Tuning a nanobody against a Halosimplex DUF7344 protein

The target is a DUF7344 domain-containing protein from Halosimplex, and its sequence here may represent just one domain. The binding site is mostly helical, with exposed aromatic side chains among charged and polar ones. All structures and binding effects described here are inferred by computation, not observed in experiments.

Target sequence: MTVDDEDELDTAFELLADRRRRAVVEFLRAAPRGALELPALVDAVATECEADPDALASSLHHRHLPKLDDAGVVEFDREEGVVSYDSHPLVERCLDVAQSYRSDQWMHRSSKSD

Starting nanobody: DVQLVESGGGSVQAGGSLRLSCAASGKNFSTYLMGWFRQAPGKEREGVAAGSWYLGTRYYADSVKGRFTVSLDNAENTVYLQMNSLKPEDTALYYCAASRSALYGSSSAEDYDYWGQGTQVTVSS

Here is the predicted structure of the unmutated complex.
Amino acid sequence: MTVDDEDELDTAFELLADRRRRAVVEFLRAAPRGALELPALVDAVATECEADPDALASSLHHRHLPKLDDAGVVEFDREEGVVSYDSHPLVERCLDVAQSYRSDQWMHRSSKSD
Amino acid sequence: DVQLVESGGGSVQAGGSLRLSCAASGKNFSTYLMGWFRQAPGKEREGVAAGSWYLGTRYYADSVKGRFTVSLDNAENTVYLQMNSLKPEDTALYYCAASRSALYGSSSAEDYDYWGQGTQVTVSS
Repeated sequence: MTVDDEDELDTAFELLADRRRRAVVEFLRAAPRGALELPALVDAVATECEADPDALASSLHHRHLPKLDDAGVVEFDREEGVVSYDSHPLVERCLDVAQSYRSDQWMHRSSKSD
Repeated sequence: DVQLVESGGGSVQAGGSLRLSCAASGKNFSTYLMGWFRQAPGKEREGVAAGSWYLGTRYYADSVKGRFTVSLDNAENTVYLQMNSLKPEDTALYYCAASRSALYGSSSAEDYDYWGQGTQVTVSS
């Protein structure tokens, strides 16, 4: 009877198993309004992931953004060409755990001062 | 090709202000994290402030928060550091830097791919 719970967990792990989809969500949730225009999002993700921008734009439009949209993590407004983050507690928790594995952010800590 | 050139350094009395500029050329840095670092004699280079144009995010070291403001002019491909209420401990060589990783670039110098040659800021009491 917990099929929906298992499906949500499977979906979250599948969504986050791809570096490009993680970057999409991270850029959107870091943006001041939680949204970016698709060309700006493509440029940012391509730079971050060292991906070909044209191939990335195609895969984001036809595969990755629909996957994230279907899961309720983003909203892709095709008419305005805007992608926005739709708060998703499970995905947020998973990303926060992944972030905790990294060294200091801009909290002014040095690895040498451990 | 790619250059980051700092300017605006100089000498000022404590409590004064200076505005540093970093002119970037040879690449569009709109998707980068642009950072300011400083190094005083005998000390390690430390991150001061950073900003991203696309994300609109801004980061500051605790020692400068509330006194320094980073801003970006994408049309002029230029990054600014407004430094107010300057203290003698702000005396250092200030560097502009750019990190390809806008998500994971940090106050650690190792995260930055491009560097300027620096501009000197001296704050006297």

Residues are numbered sequentially along each chain, without an antibody numbering scheme. Initially, the nanobody's CDR1 loop lies against target Asp43, Ala44 and Thr47, while CDR2 meets target Phe27 and Trp106. CDR3 reaches both aromatics and target Glu48 and Glu50. Each step alters the working design, the best so far, and is judged against it. Replacements are always in the binder.

Step 1. L33Y puts a phenol ring in place of a CDR1 leucine that only grazes target Trp106. The replacement is predicted to weaken binding, and no reliable complex emerges. So slight an original contact does little to explain this, and Leu33 stays.

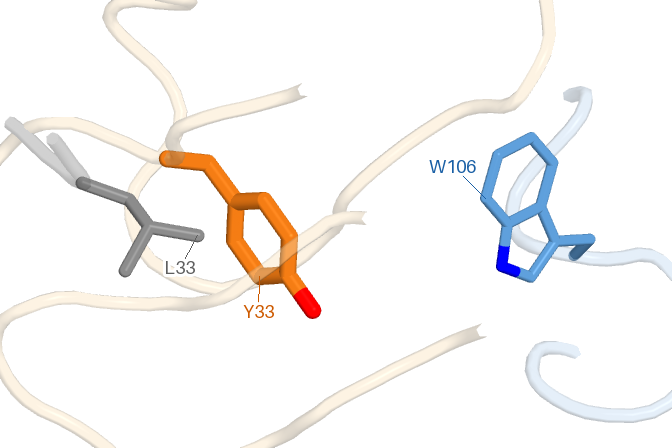
L33Y beside target Trp106, with the old side chain gray, the new one orange and target residues blue. Dashes in these pictures mark polar contacts in a single prediction; the text counts only contacts that most of the models share.

Step 2. In CDR3, S101G removes the side chain of a serine that hydrogen-bonds to target Glu48. The modelled interface deteriorates, leaving the nanobody's placement uncertain. Glycine has no hydroxyl to offer the carboxylate and may also loosen the loop.

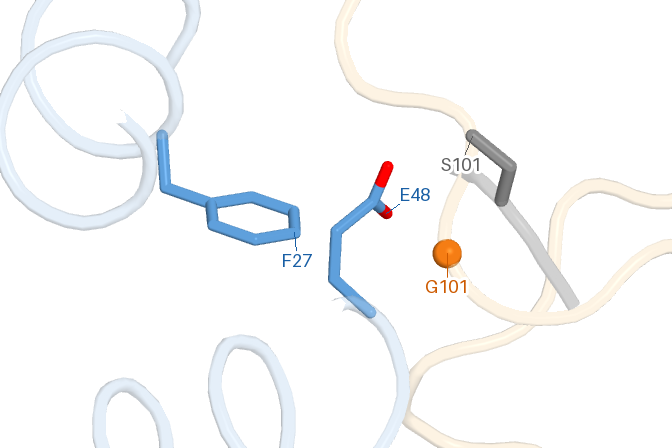
S101G overlaid on the earlier pose, with target Phe27 and Glu48.

Step 3. Binder Thr31 packs against target Asp43, Ala44 and Thr47 and hydrogen-bonds to the last; T31N exchanges it for an amide. This is predicted to strengthen binding and enters the working design. The pose shifts, and Asn31 retains only the packing on target Ala44 and Thr47. Since contacts are lost, the benefit may lie in how the whole nanobody settles.

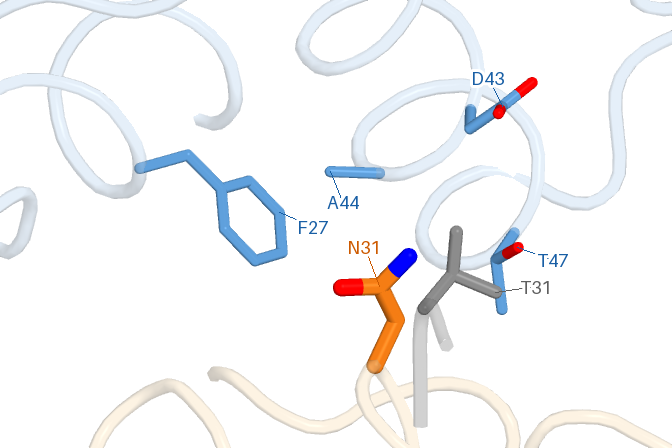
T31N with target Phe27, Asp43, Ala44 and Thr47.

Step 4. Y54A trims a CDR2 tyrosine resting on target Phe27, Ala31 and Leu36. The modelled interface improves, and the replacement is kept. Of those three, Ala54 touches only Phe27. A methyl group evidently suffices at this nonpolar patch, where the ring may have been crowded.

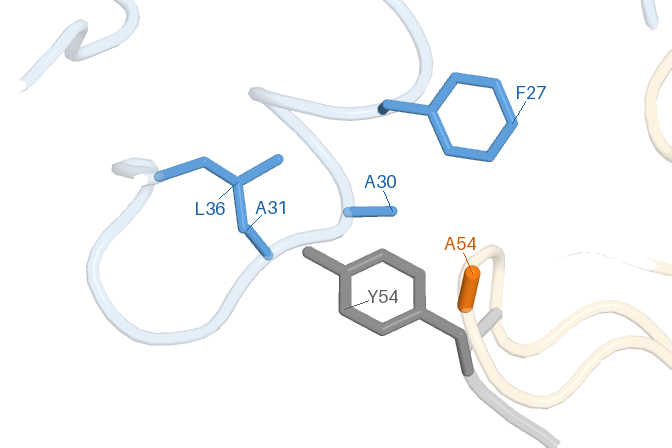
Y54A facing target Phe27, Ala30, Ala31 and Leu36.

Step 5. S101L exchanges the serine bonded to target Glu48 for a branched hydrocarbon. It is predicted to weaken binding greatly, and no dependable pose is found. Like glycine, leucine lacks a side-chain hydrogen-bond donor, and it probably also sets nonpolar bulk against the charge.

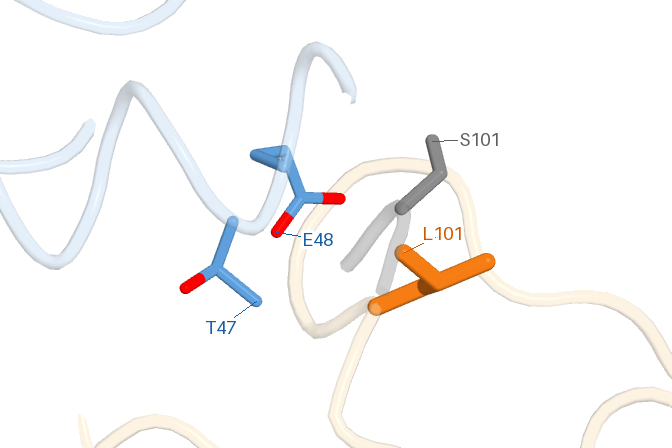
S101L near target Thr47 and Glu48.

Step 6. Binder Ser107 lies against target Trp106, and S107F makes it aromatic. The modelled interface deteriorates. Yet Phe107 packs on target Trp106, Met107 and Ser110, and its backbone hydrogen-bonds to that serine. The added contacts do not explain the decline, though accommodating the ring may strain the loop.

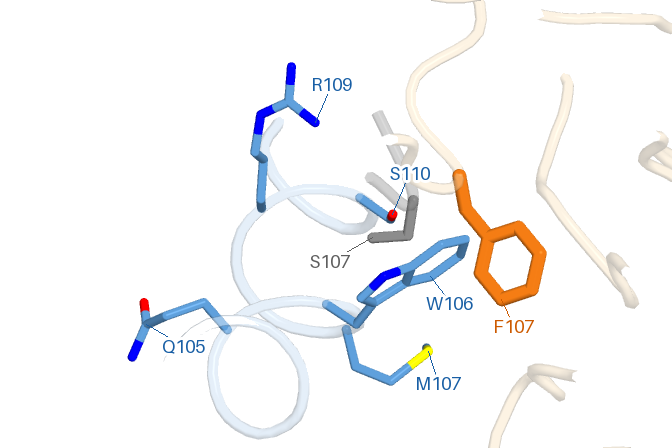
F107, introduced by S107F, with target Trp106, Met107 and Ser110.

Step 7. L103E brings a negative charge to CDR3. The leucine it displaces packs on target Ala23, Glu26 and Glu48, with backbone hydrogen bonds to target Glu48 and Arg102. The modelled interface deteriorates sharply, and the complex cannot be placed with confidence. Lost nonpolar packing and repulsion from the two glutamates are plausible causes.

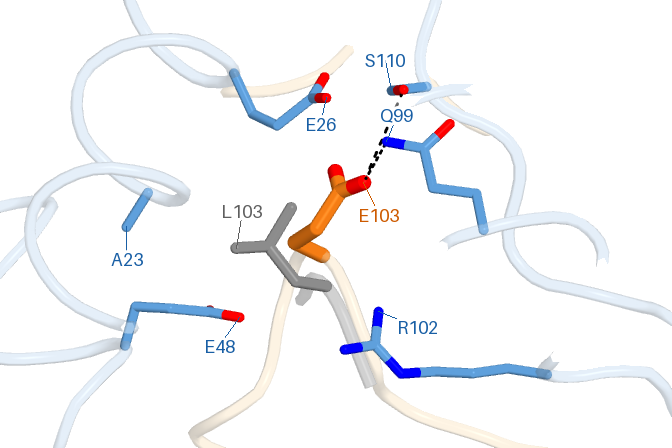
L103E among target Ala23, Glu26, Glu48 and Arg102.

Step 8. A102N enlarges a CDR3 alanine whose backbone hydrogen-bonds to target Glu48. The replacement is predicted to weaken binding severely, with no trustworthy pose. A backbone bond requires close approach, which the larger side chain may obstruct.

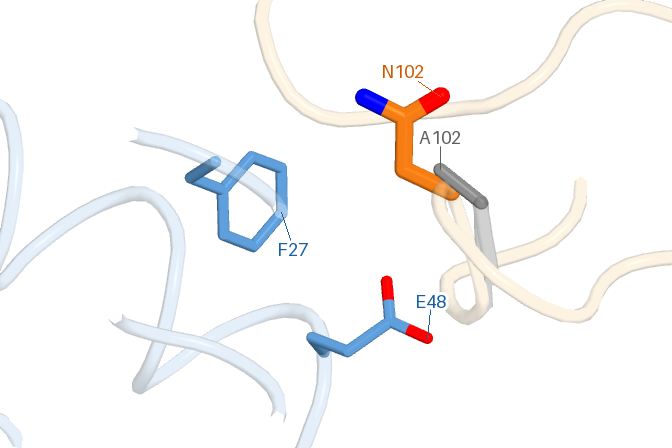
A102N beside target Phe27 and Glu48.

Step 9. S107T adds a methyl group to the serine touching target Trp106. The modelled interface deteriorates. In a shifted pose, Thr107 keeps that contact and hydrogen-bonds to the backbone of target Asp104. Binder Arg58 gains a backbone bond to target Ser110, but binder Ala54 leaves target Phe27. Together with phenylalanine, this suggests that extra bulk at position 107 disturbs the fit.

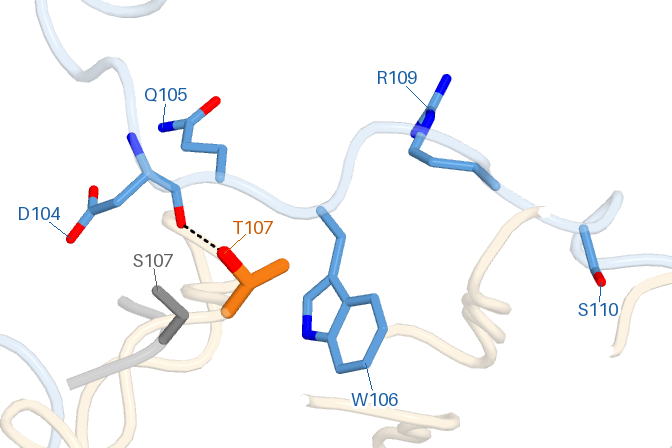
S107T with target Asp104, Trp106 and Ser110.

Step 10. L103R places a positive charge where leucine packs on target Ala23, Glu26 and Glu48. Despite those acidic neighbours, it is predicted to weaken binding substantially, and no convincing pose results. With both charges disfavoured, the position probably needs a compact nonpolar group more than an electrostatic partner.

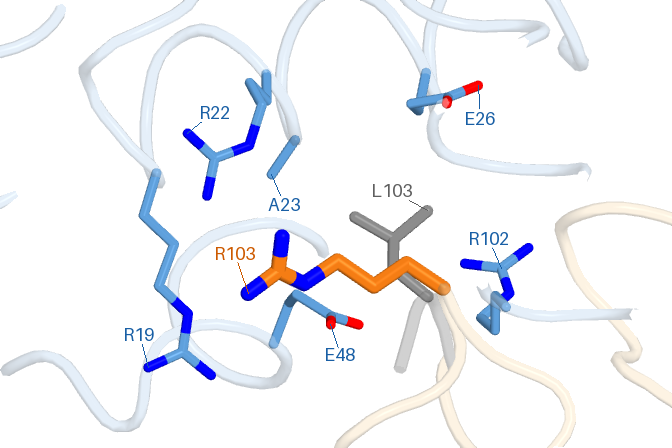
L103R overlaid on the earlier pose, with target Ala23, Glu26, Glu48 and Arg102.

Step 11. With S101Y, the hydroxyl that bonds to target Glu48 moves to the end of an aromatic ring. The modelled interface deteriorates. Tyr101 bonds to target Glu50 instead, and the backbone of binder Leu103 gains a bond to target Gln99. All three replacements of Ser101 give up its link to Glu48, suggesting that a short polar side chain suits this spot.

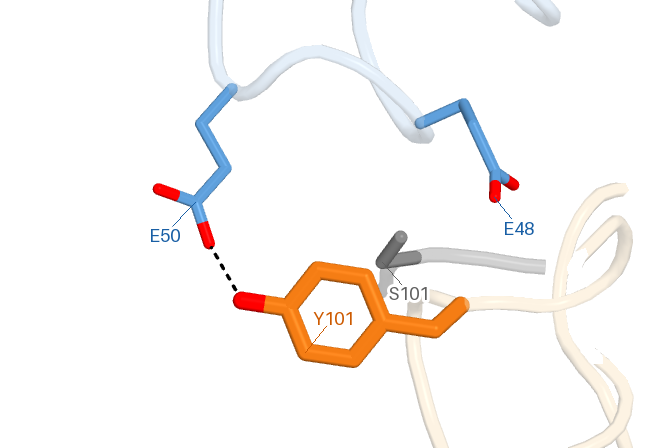
S101Y near target Glu48 and Glu50.

Step 12. CDR2 Leu55 packs on target Glu26 and Phe27, and L55W substitutes a broad indole. This is predicted to weaken binding markedly. Trp55 spreads across target Phe27, Ala30, Ala31, Leu36 and Ala44, but the pose moves and binder Ala54 loses target Phe27. The ring appears to gain its contacts at the expense of the surrounding fit.

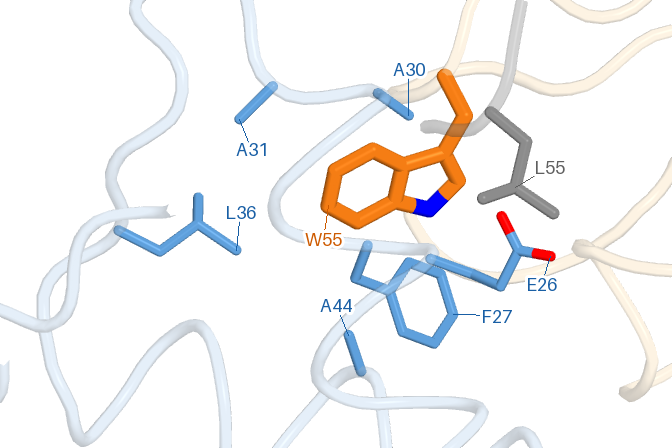
L55W against target Glu26, Phe27, Ala30, Ala31, Leu36 and Ala44.

Step 13. S106L alters a CDR3 serine that just brushes target Trp106 and Arg109. The modelled interface deteriorates badly, and the binding geometry becomes uncertain. Such light contacts offer little explanation; leucine may be too large or too nonpolar for this part of the loop.

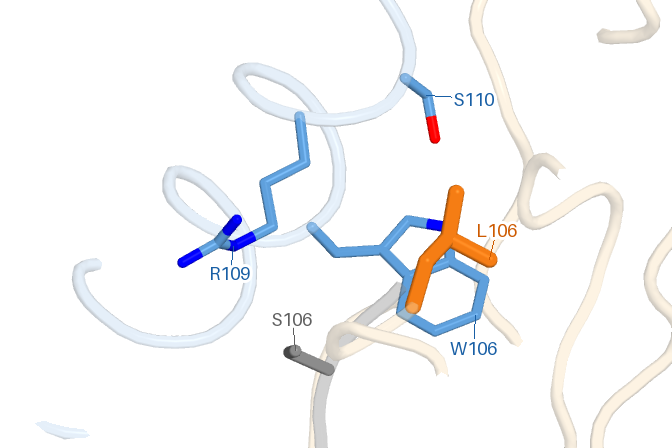
S106L overlaid on the earlier pose, with target Trp106, Arg109 and Ser110.

Step 14. Y59H shortens a CDR2 aromatic that hydrogen-bonds to target Gln99 and packs on target Ser103 and Trp106. Predicted binding is essentially unchanged, and the working design keeps tyrosine. The pose shifts, with His59 retaining only the Trp106 contact. A ring against that indole may matter more than the hydrogen bond.

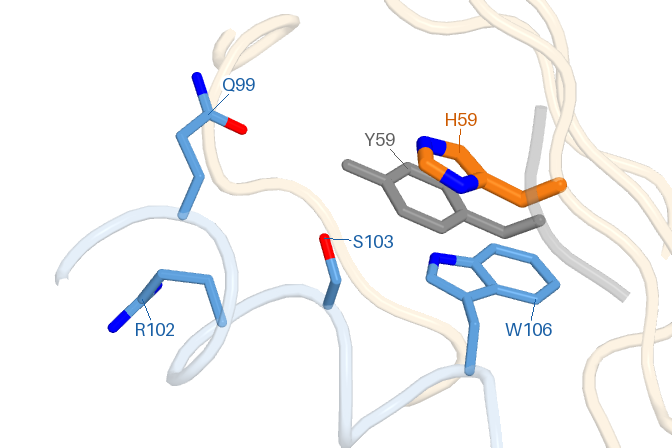
Y59H with target Gln99, Arg102, Ser103 and Trp106.

Step 15. Y104S and S106T are made together in CDR3. Tyr104 hydrogen-bonds to target Arg22 and packs on target Arg102, while Ser106 skims target Trp106 and Arg109. The pair is predicted to strengthen binding, and both are carried forward. Ser104 only lightly touches target Glu48 and Arg102, as Thr106 does target Trp106. The loop may sit more easily without the ring, but neither replacement can be credited alone.

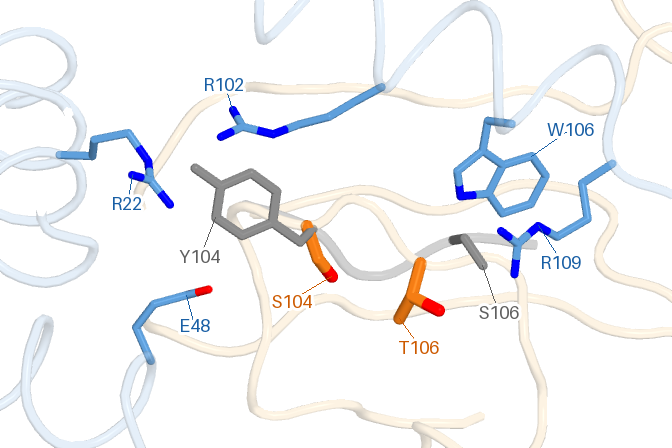
Y104S and S106T with target Arg22, Glu48, Arg102, Trp106 and Arg109.

Step 16. N31T restores the original threonine where asparagine packs on target Ala44 and Thr47. The modelled interface deteriorates steeply, and no reliable pose remains. Asparagine is thus preferred in two backgrounds, although its contacts do not reveal why.

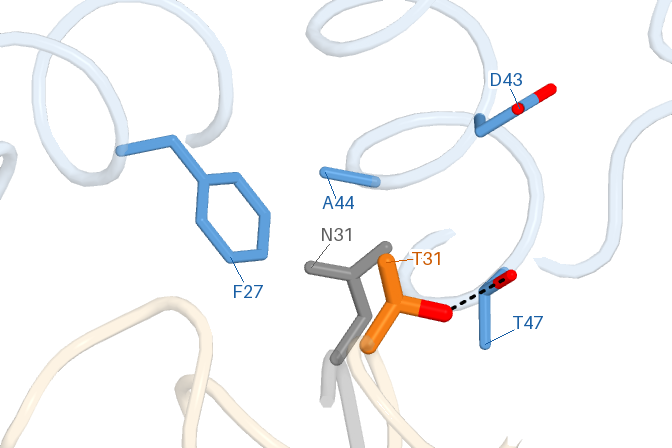
N31T beside target Phe27, Asp43, Ala44 and Thr47.

Step 17. A50L and Y59V change two CDR2 residues that pack on target Trp106. Tyr59 also rests on target Arg102 and Ser103 and bonds to target Gln99. Together they are predicted to weaken binding greatly, leaving the complex poorly defined. Crowding at position 50, loss of the ring at 59, or both could be responsible.

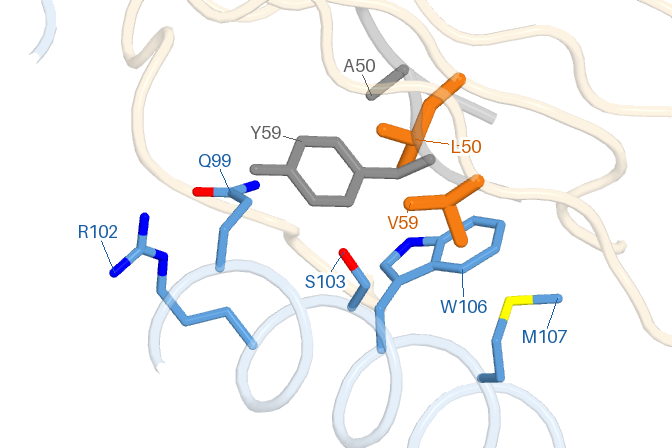
A50L and Y59V with target Gln99, Arg102, Ser103 and Trp106.

Step 18. L103V shortens the leucine lying on target Ala23, Glu26 and Glu48 by one carbon. The modelled interface improves, and valine joins the working design. Val103 preserves that packing and the backbone bonds to target Glu48 and Arg102, and adds target Phe27. The backbone of binder Ser104 now bonds to target Glu48, while binder Ser101 loses its bond there and binder Asn31 leaves target Thr47. A smaller, still nonpolar side chain probably lets the loop sit closer.

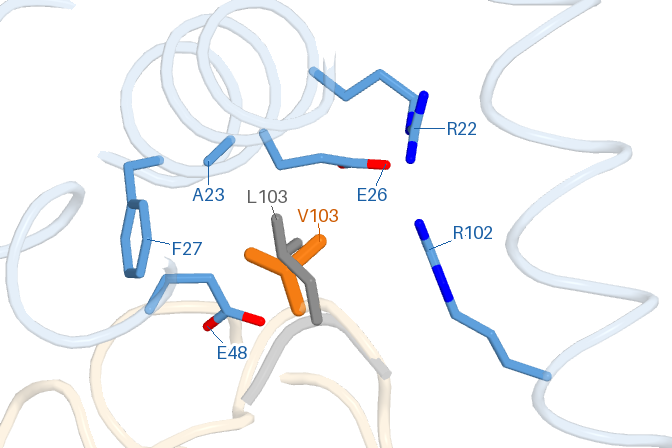
L103V among target Ala23, Glu26, Phe27, Glu48 and Arg102.

The best design overall carries T31N, Y54A, L103V, Y104S and S106T. It is predicted to bind far more strongly than the starting nanobody, with a confidently modelled interface.

Final nanobody: DVQLVESGGGSVQAGGSLRLSCAASGKNFSNYLMGWFRQAPGKEREGVAAGSWALGTRYYADSVKGRFTVSLDNAENTVYLQMNSLKPEDTALYYCAASRSAVSGTSSAEDYDYWGQGTQVTVSS

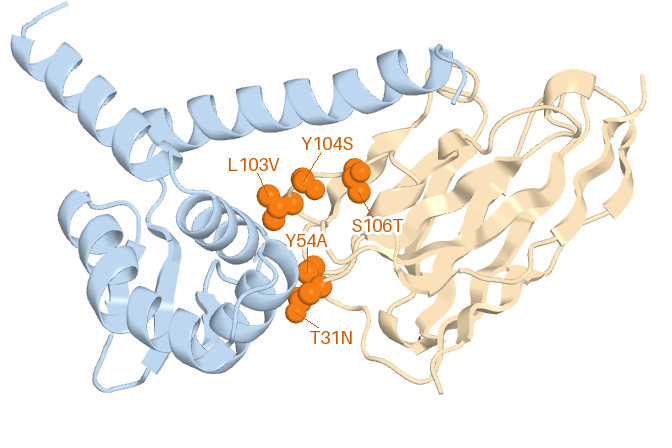
The final complex, with the target pale blue, the binder pale orange and side chains that differ from the start as orange spheres.

For this target, the predictions favour a compact CDR3 whose backbone at positions 102 to 104 hydrogen-bonds to target Glu48. Binder position 102 suits alanine, and 103 a small nonpolar side chain, with valine the best tried. Serine is preferred at 101, although its own hydrogen bond is absent from the final model. Ser104 and Thr106 are supported as a pair. Binder Arg100 forms a salt bridge with target Glu50, but its contribution is untested.

The two target aromatics organise much of the rest. Phe27 is met by binder Asn31, Ala54, Leu55 and Val103. Trp106 is met by binder Ala50, Ser107 and a ring at 59, where tyrosine and histidine fare similarly. The predictions argue against either charge at binder position 103, threonine at 31, leucine at 106, and added bulk at 33, 54, 55, 101, 102 or 107, even where a larger side chain makes more contacts.